Target: the ATP-dependent Clp protease proteolytic subunit, from Bacteria.

Target sequence: MDIYINFNLGVSPESTQAFFKIIQEQLSKGMKKLHLLISSPGGNVDPGIAIYNFLKGLPIEVITHNYGSCDSIAALVFCSGVKRYTVSNSRFLIHGIGLTVQNQRFNETNLREMLDSLKNQRETMSKIIAEECKKKIEDVEQDMLKGIVLSPEDAIKYGLVTEIKDNLIPSGINFINVSL

Starting binder sequence: GSMTLDEMEKLLDEHPEEVEKAQDKVLDKIEETGNPNYKMSYDEIYDALKDDFPEYLAAQLAAFLFVIYNGFILQ

Structure prediction before any mutation:
């Protein structure tokens, strides 16, 4: 059974939970193939890694389809598809990760923990993208530091996209929208 | 002002006391604004530090704290 889910949210603990609830329901109804329609500015790194890993661990075929922009961690979520499509008028943004912190004093231990966490997140993200795109980890890390924008054609050359495909959903088929 | 994670780690290894002292200077300036969520630019941070550290080190400390307090793009 093919299920179409639309994810048009920032990547967050809340949107991840909402997405996982829908996945659980559809698995119980016999979902075998997920078509994940996605356009997202990205967001929180660890929830995005969780989505990627969760989808890879399911006994289903995942197809991802960018219909707008997959930025930052959303590009990693996009990589969960064994087939990865994008529409002609779309883009991907591969760039570095960072912090969202309050203006407060951090002692040396706090700062080292923050840097170690950022290094781990960068390494995990770059490793996944490198594996899925069949690139060297070092090249992906460089691209993330620079911040690169990929057109649909660039994304094919990068190994991120399988095929440019403008049709999202077959005639007469509905989709499930992830909502908060 | 940008700084790689490796450069940040090296600065922290070589100048841990200066990193902590520089934070105090920056947080004092933020307090003076009356807005605890104020985000200082690189230039504002450098100006806050330039009188307390050698120019070279003040530039590195400003880049470091700019990354810590302003972060990179998260969506």
């Amino acid at each position: 059974m093919d299920i179409y889910i639309n994810f048009n949210l920032g990547v967050s603990p809340e949107s991840t939970q909402a997405f996982f609830k829908i996945i659980q329901e559809q698995l119980s109804k016999g979902m075998k193939k997920l078509h994940l329609l996605i356009s997202s500015p990205g967001g929180n790194v660890d929830p995005g890694i969780a989505i990627y890993n969760f989808l890879k661990g399911l006994p289903i075929e995942v197809i991802t389809h960018n219909y707008g922009s997959c930025d930052s961690i959303a590009a990693l979520v996009f990589c969960s598809g064994v087939k990865r499509y994008t529409v002609s008028n779309s883009r991907f943004l591969i760039h570095g990760i960072g912090l969202t912190v309050q203006n407060q004093r951090f002692n040396e231990t706090n700062l080292r923990e923050m840097l170690d966490s950022l290094k781990n997140q960068r390494e995990t993200m770059s490793k996944i993208i490198a594996e899925e795109c069949k690139k060297k980890i070092e090249d992906v890390e460089q691209d993330m530091l620079k911040g690169i924008v990929l057109s649909p054609e660039d994304a094919i050359k990068y190994g991120l996209v399988t095929e440019i495909k403008d049709n999202l959903i077959p005639s007469g088929i509905n989709f499930i929208n992830v909502s908060l | 002002g940008s700084m790689t994670l490796d450069e940040m780690e090296k600065l922290l290894d070589e100048h841990p006391e200066e990193v902590e002292k520089a934070q105090d200077k920056v947080l004092d300036k933020i307090e003076e604004t009356g807005n605890p969520n104020y985000k200082m630019s690189y230039d504002e941070i450098y100006d806050a530090l330039k009188d307390d550290f050698p120019e070279y080190l003040a530039a590195q400390l400003a880049a470091f704290l700019f990354v810590i307090y302003n972060g990179f793009i998260l969506q």

Structures and outcomes alike are computed here; none of them has been measured in an assay.

### Candidate 1

Q: On the binder's helix 1, Glu9 forms a salt bridge with the target's Lys119 but also sits near the target's like-charged Asp116. Asp13 forms a salt bridge with the target's Arg112, and Val19, on helix 2, only grazes the target's Leu111. How is the thermodynamic favourability of binding affected by p.Glu9Ser/p.Asp13Tyr/p.Val19Ile?

A: It is predicted to go up. This becomes the current lead, and all three replacements carry forward. Ser9 hydrogen-bonds to Lys119, Tyr13 finds no lasting contact, Ile19 still only grazes Leu111, and the binder's Pro16 now rests against the target's Glu108. Removing the repulsion between Glu9 and Asp116 may help; the contacts don't show why losing Asp13's salt bridge does no evident harm.

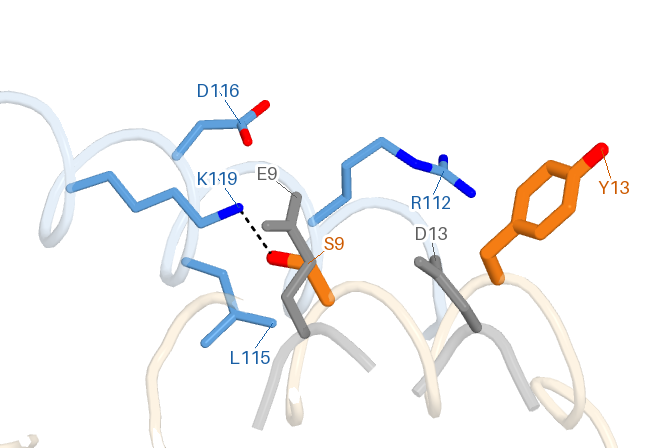
Close-up of p.Glu9Ser/p.Asp13Tyr, with the old side chains gray, the new ones orange, and the target's Arg112, Leu115, Asp116 and Lys119 blue. The close-ups each come from a single predicted structure, whose polar contacts are dashed; the discussion ignores those that don't recur across predictions.

### Candidate 2

Q: In the current lead, Asp6 on helix 1 forms a salt bridge with the target's Lys119. Glu20 on helix 2 lies against the target's Arg105, pairs with its charge, and hydrogen-bonds to the backbone of Glu108. Ile73, in a loop, just brushes Ile97. Tell me whether p.Asp6Thr/p.Glu20Pro/p.Ile73Asn affects how the binder binds the target.

A: It seems to: binding is predicted to weaken greatly, so the lead stands. Thr6 has no lasting contact and Pro20 only skims Arg105, while Asn73 settles against the target's Gly96. Ser9's hydrogen bond and Pro16's contact also disappear. A likely factor is that neither threonine nor proline carries a charge to pair with Lys119 or Arg105.

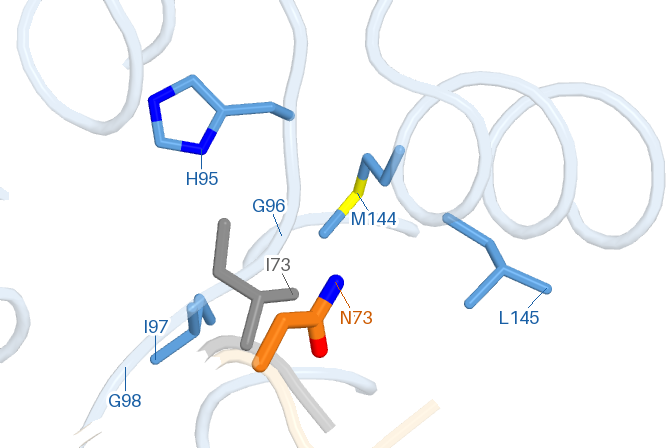
Close-up of p.Ile73Asn, with the target's His95, Gly96, Ile97, Gly98, Met144 and Leu145.

### Candidate 3

Q: The lead's Leu12, on helix 1, nestles against the target's Glu108, Leu111 and Arg112. Asp24, on helix 2, forms a salt bridge with Arg105, and Phe64, on helix 4, covers Leu111. Should I prioritize p.Leu12Ile/p.Asp24Phe/p.Phe64Tyr when choosing which binders to make?

A: No, deprioritize it; predicted binding falls a long way, and the lead is unchanged. The model finds no dependable placement, so there are no new contacts to interpret. Phe24 cannot pair with Arg105's charge, which may contribute, but the three replacements came together.

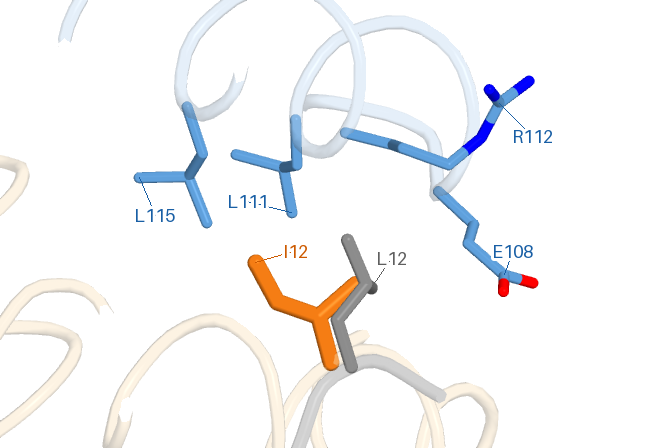
Close-up of p.Leu12Ile, with the target's Glu108, Leu111, Arg112 and Leu115.

### Candidate 4

Q: Leu27, on the lead's helix 2, lies across the target's Asn103, Gln104 and Arg105. Phe64 covers Leu111, and Phe72, in a loop, lightly meets Ile97 and Gly98. Would p.Leu27Phe/p.Phe64Glu/p.Phe72Leu tighten or loosen the grip on the target?

A: Loosen it, by a wide predicted margin; the lead stays. Again the binder's position cannot be modelled with confidence, so the new contacts are unknown. One plausible problem is Glu64, which would put a charge where an aromatic ring had covered the greasy Leu111.

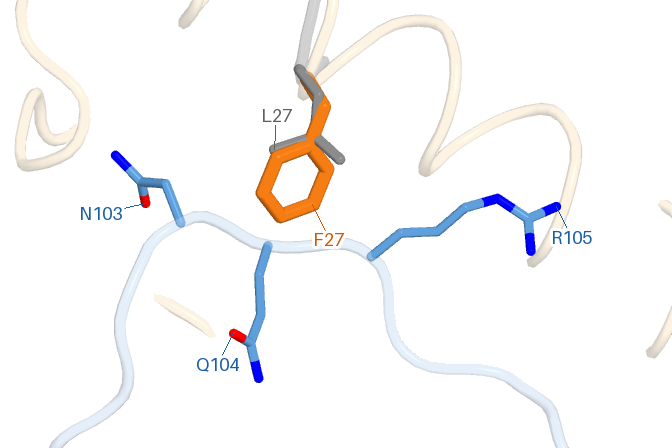
Close-up of p.Leu27Phe, laid onto the earlier design's pose, with the target's Asn103, Gln104 and Arg105.

### Candidate 5

Q: Glu20 holds the target's Arg105 and the backbone of Glu108. Lys39, in a loop of the lead, hydrogen-bonds through its side chain to the backbone of Val101 and to Asn103. Phe72 lightly meets Ile97 and Gly98. p.Glu20Thr/p.Lys39Met/p.Phe72Trp: keep or toss, binding-wise?

A: Toss; binding is predicted to worsen, and the lead holds. Trp72 does sit more firmly against Ile97 and Gly98, but Thr20 only skims Arg105 and Met39 has no lasting contact. The extra aromatic surface probably doesn't repay the polar contacts lost at 20 and 39.

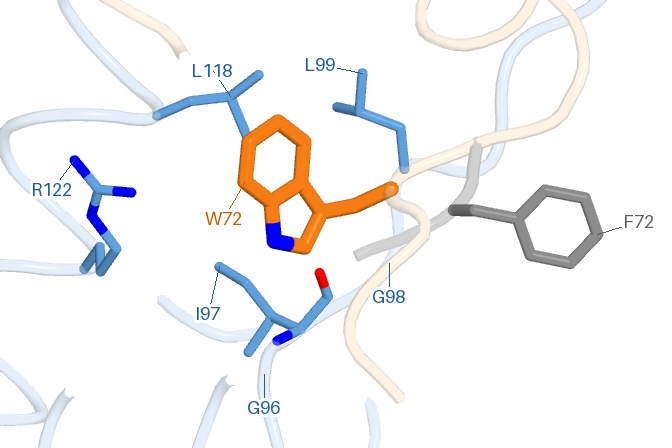
Close-up of p.Phe72Trp, with the target's Gly96, Ile97, Gly98, Leu99, Leu118 and Arg122.

### Candidate 6

Q: Pro16, at helix 2 of the lead, rests against the target's Glu108. Asn37, in a loop, grazes Asn103. Ile68, on helix 4, fits against Phe106, Leu111 and Met114. How is the thermodynamic favourability of binding affected by p.Pro16Tyr/p.Asn37Asp/p.Ile68Val?

A: It is predicted to go down, so the lead is kept. Tyr16 meets Asn107 and Glu108 and hydrogen-bonds to the backbone of Glu108. Asp37 still grazes Asn103, and Val68 keeps Phe106 and Leu111 but not Met114. Meanwhile, Leu12 loses its contact with Glu108, and Glu20 its hydrogen bond there. The bulkier Tyr16 may be gaining Glu108 at its neighbours' expense.

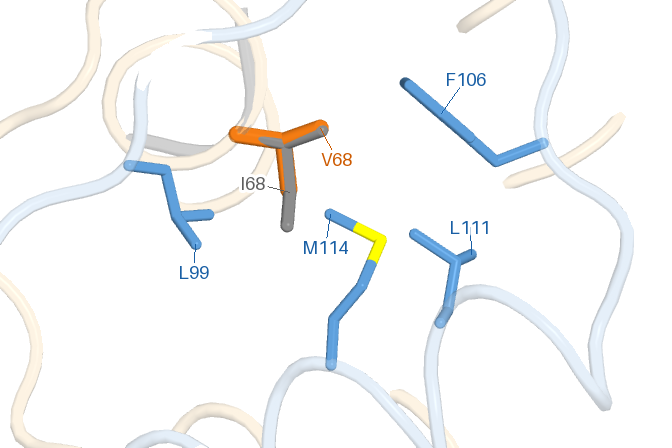
Close-up of p.Ile68Val, with the target's Leu99, Phe106, Leu111 and Met114.

### Candidate 7

Q: In the lead, Asp6 pairs with the target's Lys119, and Glu20 with Arg105. Gln23, on helix 2, lies against Phe106 and hydrogen-bonds to its backbone. Tell me whether p.Asp6Tyr/p.Glu20Lys/p.Gln23Trp affects how the binder binds the target.

A: It seems to: binding is predicted to weaken severely, and the lead remains. No trustworthy pose emerges from which to read contacts. Lys20 would bring a positive charge towards the positive Arg105, a likely source of repulsion, though its share of the loss can't be separated out.

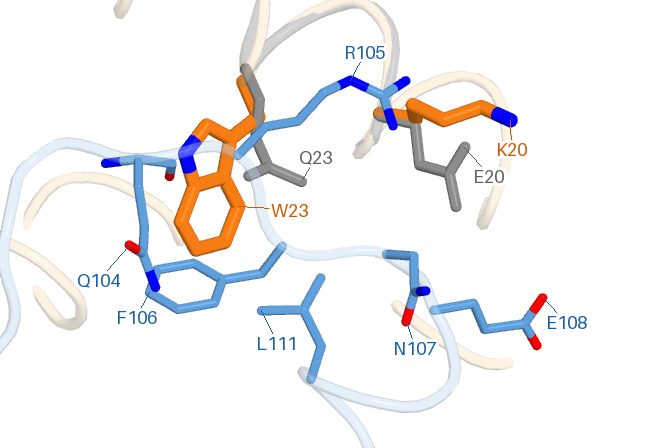
Close-up of p.Gln23Trp/p.Glu20Lys, laid onto the earlier design's pose, with the target's Gln104, Arg105, Phe106, Asn107, Glu108 and Leu111.

### Candidate 8

Q: Leu12 fits against the target's Glu108, Leu111 and Arg112; Asn37 grazes Asn103; Lys39 hydrogen-bonds to Asn103 and to the backbone of Val101. Should I prioritize p.Leu12Met/p.Asn37Gly/p.Lys39Asn when choosing which binders to make?

A: No, deprioritize it; predicted binding falls sharply, leaving the lead in place. The binder's placement is too uncertain to show what the new residues touch, so the contacts offer no explanation for the size of the drop.

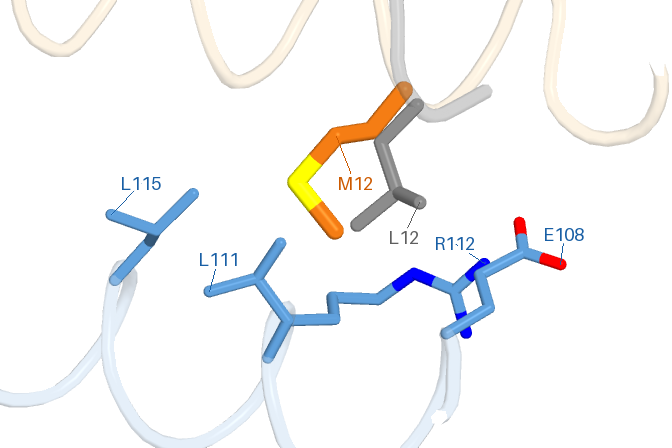
Close-up of p.Leu12Met, with the target's Glu108, Leu111, Arg112 and Leu115.

### Candidate 9

Q: Leu5, near the start of the lead's helix 1, covers the target's Leu118, Lys119 and Arg122. Glu20 holds Arg105 and the backbone of Glu108. Tyr69, on helix 4, lies against Asn103 and Phe106 and hydrogen-bonds to the backbone of Gln104. Would p.Leu5Asp/p.Glu20Thr/p.Tyr69Asn tighten or loosen the grip on the target?

A: Loosen it, and by a large predicted amount; the lead is retained. Asp5 stays against the same three residues and adds a salt bridge with Arg122. However, Thr20 only skims Arg105, Asn69 only grazes Asn103, and the hydrogen bonds of Ser9 and Lys39 vanish. These losses likely outweigh the single new charge pair.

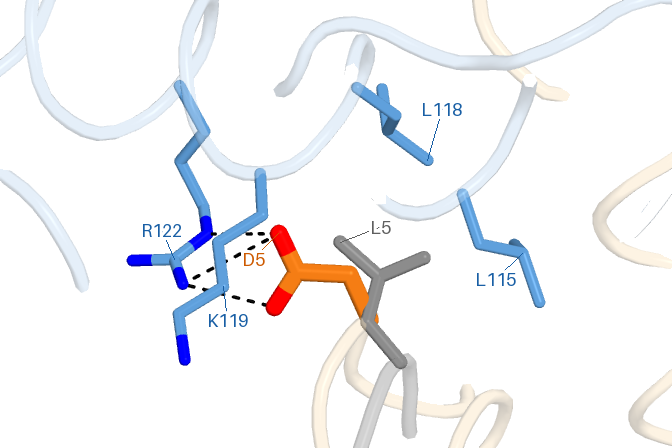
Close-up of p.Leu5Asp, with the target's Leu115, Leu118, Lys119 and Arg122.

### Candidate 10

Q: Leu5 covers the target's Leu118, Lys119 and Arg122; Ile68 fits against Phe106, Leu111 and Met114; Gln75, in the lead's last loop, touches Leu145. p.Leu5Ala/p.Ile68Val/p.Gln75Phe: keep or toss, binding-wise?

A: Toss; binding is predicted to worsen greatly, and the lead stays put. Ala5 just reaches Lys119, Val68 now meets Val101 and Phe106, and Phe75 moves to Arg122. The binder's Phe64 and Leu65 gain Phe106, but Glu20 loses its packing on Arg105 and its hydrogen bond to Glu108's backbone, and Lys39 loses the one to Val101's. Alanine is probably too small to cover what Leu5 did.

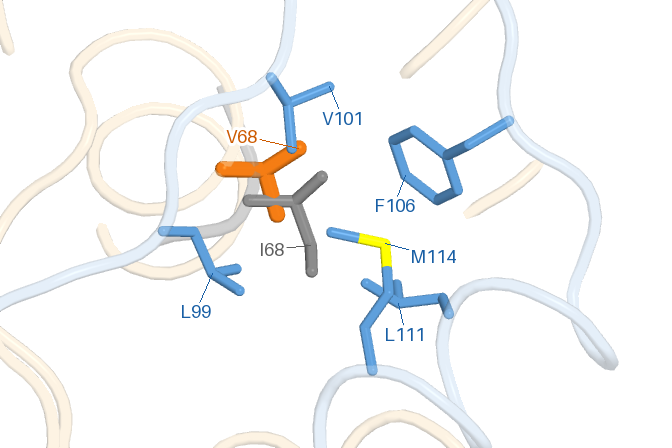
Close-up of p.Ile68Val, with the target's Leu99, Val101, Phe106, Leu111 and Met114.

### Candidate 11

Q: Leu5 covers the target's Leu118, Lys119 and Arg122. Lys39 hydrogen-bonds to Asn103 and Val101's backbone, and Tyr69 to Gln104's backbone while lying against Asn103 and Phe106. How is the thermodynamic favourability of binding affected by p.Leu5Phe/p.Lys39Asn/p.Tyr69Val?

A: It is predicted to go down steeply, so the lead survives. The modelled pose is not reliable enough to give new contacts. Valine has no polar side-chain group to replace Tyr69's hydrogen bond, which may be part of the cause.

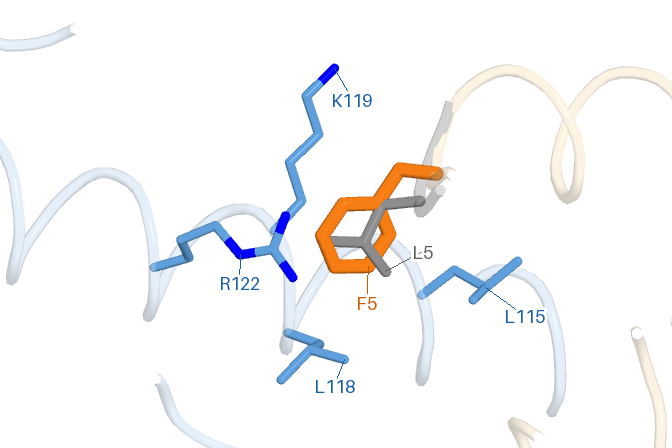
Close-up of p.Leu5Phe, with the target's Leu115, Leu118, Lys119 and Arg122.

### Candidate 12

Q: Three neighbours on the lead's helix 2 change. Asp24 forms a salt bridge with the target's Arg105, Leu27 lies across Asn103, Gln104 and Arg105, and Ile30 rests on Asn103. Tell me whether p.Asp24Glu/p.Leu27Val/p.Ile30Thr affects how the binder binds the target.

A: It seems to: binding is predicted to weaken by a large margin, and the lead is unaltered. Glu24 only skims Arg105, Val27 no longer meets Asn103, and Thr30 keeps its contact. The binder's Asp28 and Glu31 form new salt bridges with Arg105, while Glu20 loses its own and Lys39 lets go of Asn103. Valine's smaller side chain may cover less, but the contacts don't single out a cause.

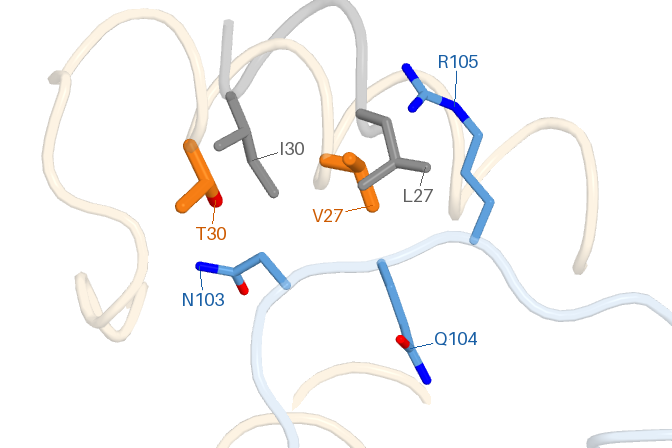
Close-up of p.Leu27Val/p.Ile30Thr, with the target's Asn103, Gln104 and Arg105.

### Candidate 13

Q: Ser9 hydrogen-bonds to the target's Lys119, and Ile30 rests on Asn103. Tyr38, in a loop of the lead, hydrogen-bonds to Asn103 through its own backbone. Should I prioritize p.Ser9Asp/p.Ile30Val/p.Tyr38Arg when choosing which binders to make?

A: No, deprioritize it; predicted binding falls, and the lead continues. Asp9 forms a salt bridge with Lys119 but lies near the like-charged Asp116. Val30 only grazes Asn103, while Arg38 keeps the backbone hydrogen bond. Asp6 loses its salt bridge with Lys119, and Lys39 its bond to Asn103. Repulsion between Asp9 and Asp116 may offset the new pairing.

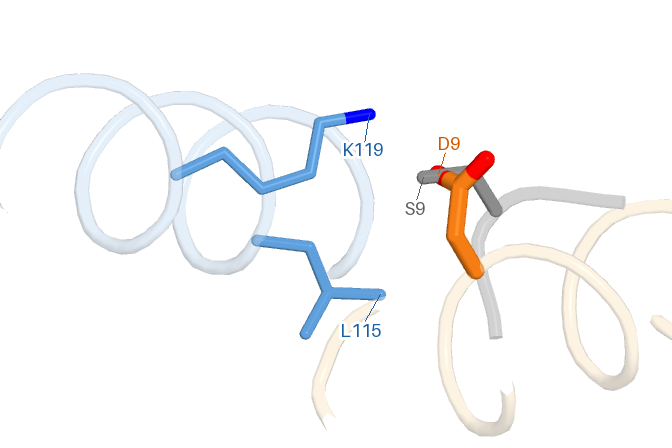
Close-up of p.Ser9Asp, with the target's Leu115 and Lys119.

### Candidate 14

Q: Gln23 lies against the target's Phe106 and hydrogen-bonds to its backbone. Lys39 bonds to Asn103 and Val101's backbone. Phe66, on the lead's helix 4, has no lasting target contact. Would p.Gln23Leu/p.Lys39Thr/p.Phe66Met tighten or loosen the grip on the target?

A: Loosen it, heavily by prediction; the lead is kept. Leu23 turns to Leu111, and neither Thr39 nor Met66 holds a contact. Asp6 gains a salt bridge with Arg122, but Glu20 leaves Arg105 for Asn107, near the like-charged Glu108, and Tyr38's backbone bond is lost. Leucine cannot replace Gln23's side-chain hydrogen bond, a likely part of the loss.

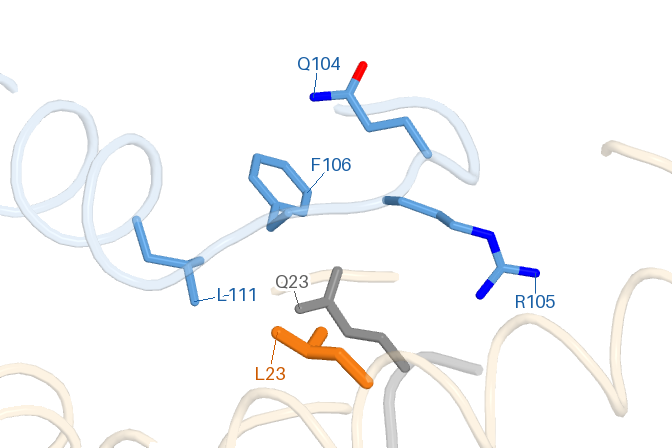
Close-up of p.Gln23Leu, with the target's Gln104, Arg105, Phe106 and Leu111.

### Candidate 15

Q: Asp6 pairs with the target's Lys119, Tyr13 has no lasting contact, and Ile68 fits against Phe106, Leu111 and Met114. p.Asp6Glu/p.Tyr13Asp/p.Ile68Leu: keep or toss, binding-wise?

A: Keep; binding is predicted to improve. This becomes the current lead, carrying all three replacements alongside Ser9 and Ile19. Glu6 pairs with Arg122 instead, Asp13 restores the salt bridge with Arg112, and Leu68 keeps Phe106 and Leu111 but not Met114. Asp24 also settles against Arg105, while Tyr69 gives up Phe106. The added charge pair at Arg112 may help, though its earlier removal accompanied a gain too, so its worth is unsettled.

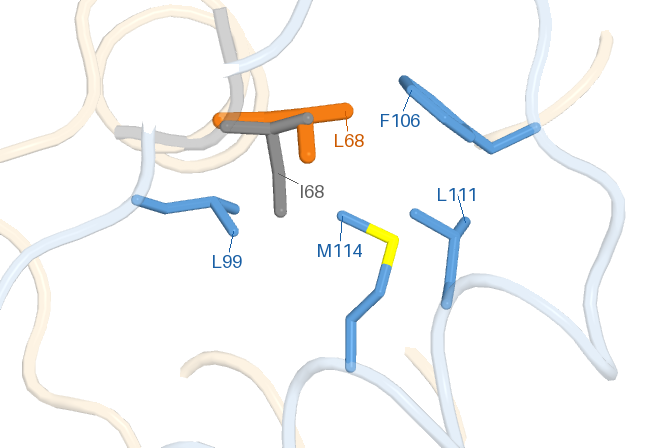
Close-up of p.Ile68Leu, with the target's Leu99, Phe106, Leu111 and Met114.

### Candidate 16

Q: In the updated lead, Glu6 pairs with the target's Arg122, Leu12 fits against Glu108, Leu111 and Arg112, and Gln23 holds Phe106 and its backbone. How is the thermodynamic favourability of binding affected by p.Glu6Val/p.Leu12Glu/p.Gln23Trp?

A: It is predicted to go down dramatically, so the lead is not replaced. No convincing pose is available to show new contacts. Glu12 would place a negative charge close to the target's negative Glu108 and beside greasy Leu111, a plausible but unisolated cause.

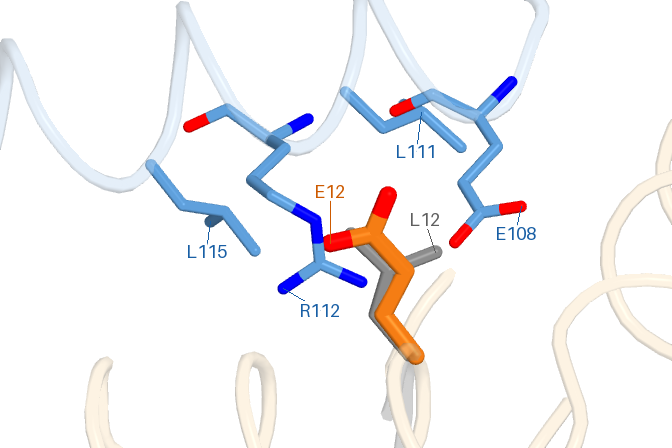
Close-up of p.Leu12Glu, laid onto the earlier design's pose, with the target's Glu108, Leu111, Arg112 and Leu115.

### The final design

The best design is the lead from candidate 15, predicted to bind far better than the start. It differs from the start by p.Asp6Glu/p.Glu9Ser/p.Val19Ile/p.Ile68Leu; Asp13 is back to its original identity.

Final binder sequence: GSMTLEEMSKLLDEHPEEIEKAQDKVLDKIEETGNPNYKMSYDEIYDALKDDFPEYLAAQLAAFLFVLYNGFILQ

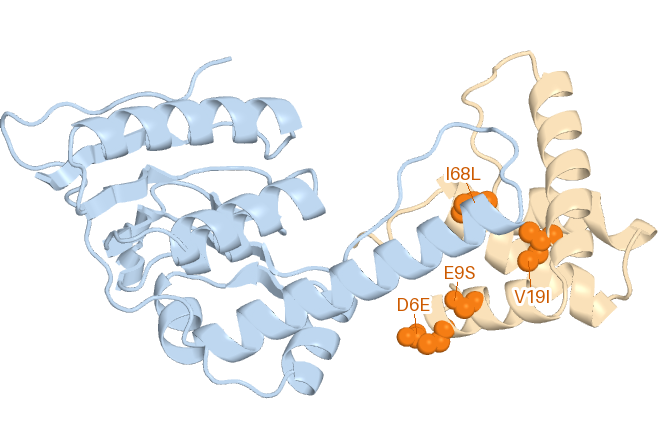
The whole final complex, with the target pale blue, the binder pale orange, and the side chains that differ from the start shown as orange spheres.

### What this target wants from a binder

Q: Which positions carry the interface, and what does each need?

A: The predictions favor greasy side chains on helix 1 at Leu5 and Leu12, facing the target's Leu118 and Leu111. On helix 2, they favor acids at Glu20 and Asp24 for Arg105, Gln23 for Phe106 and its backbone, and Leu27 across Asn103 to Arg105. Lys39 and Tyr69 add hydrogen bonds, and Phe64 covers Leu111. Every replacement tried at these positions belongs to a candidate that scores worse, but always alongside others, so no position's share is proven.

Q: Where is there room to change?

A: An acid suits position 6, where Asp and Glu pair with Lys119 or Arg122. Ser9 looks better placed than an acid, given nearby Asp116. Leu68 appears in the best design, while Val68 appears only in weaker ones. Position 13 remains open.

Q: What should be avoided?

A: The predictions disfavor dropping the acid at 20, or reversing its charge, beside Arg105. They also caution against an acid at 12 near Glu108, a shrunken side chain at 5, and giving up the polar side chains at 23 and 39. New contacts elsewhere, such as Trp72's, did not make up for such losses in the candidates modelled here.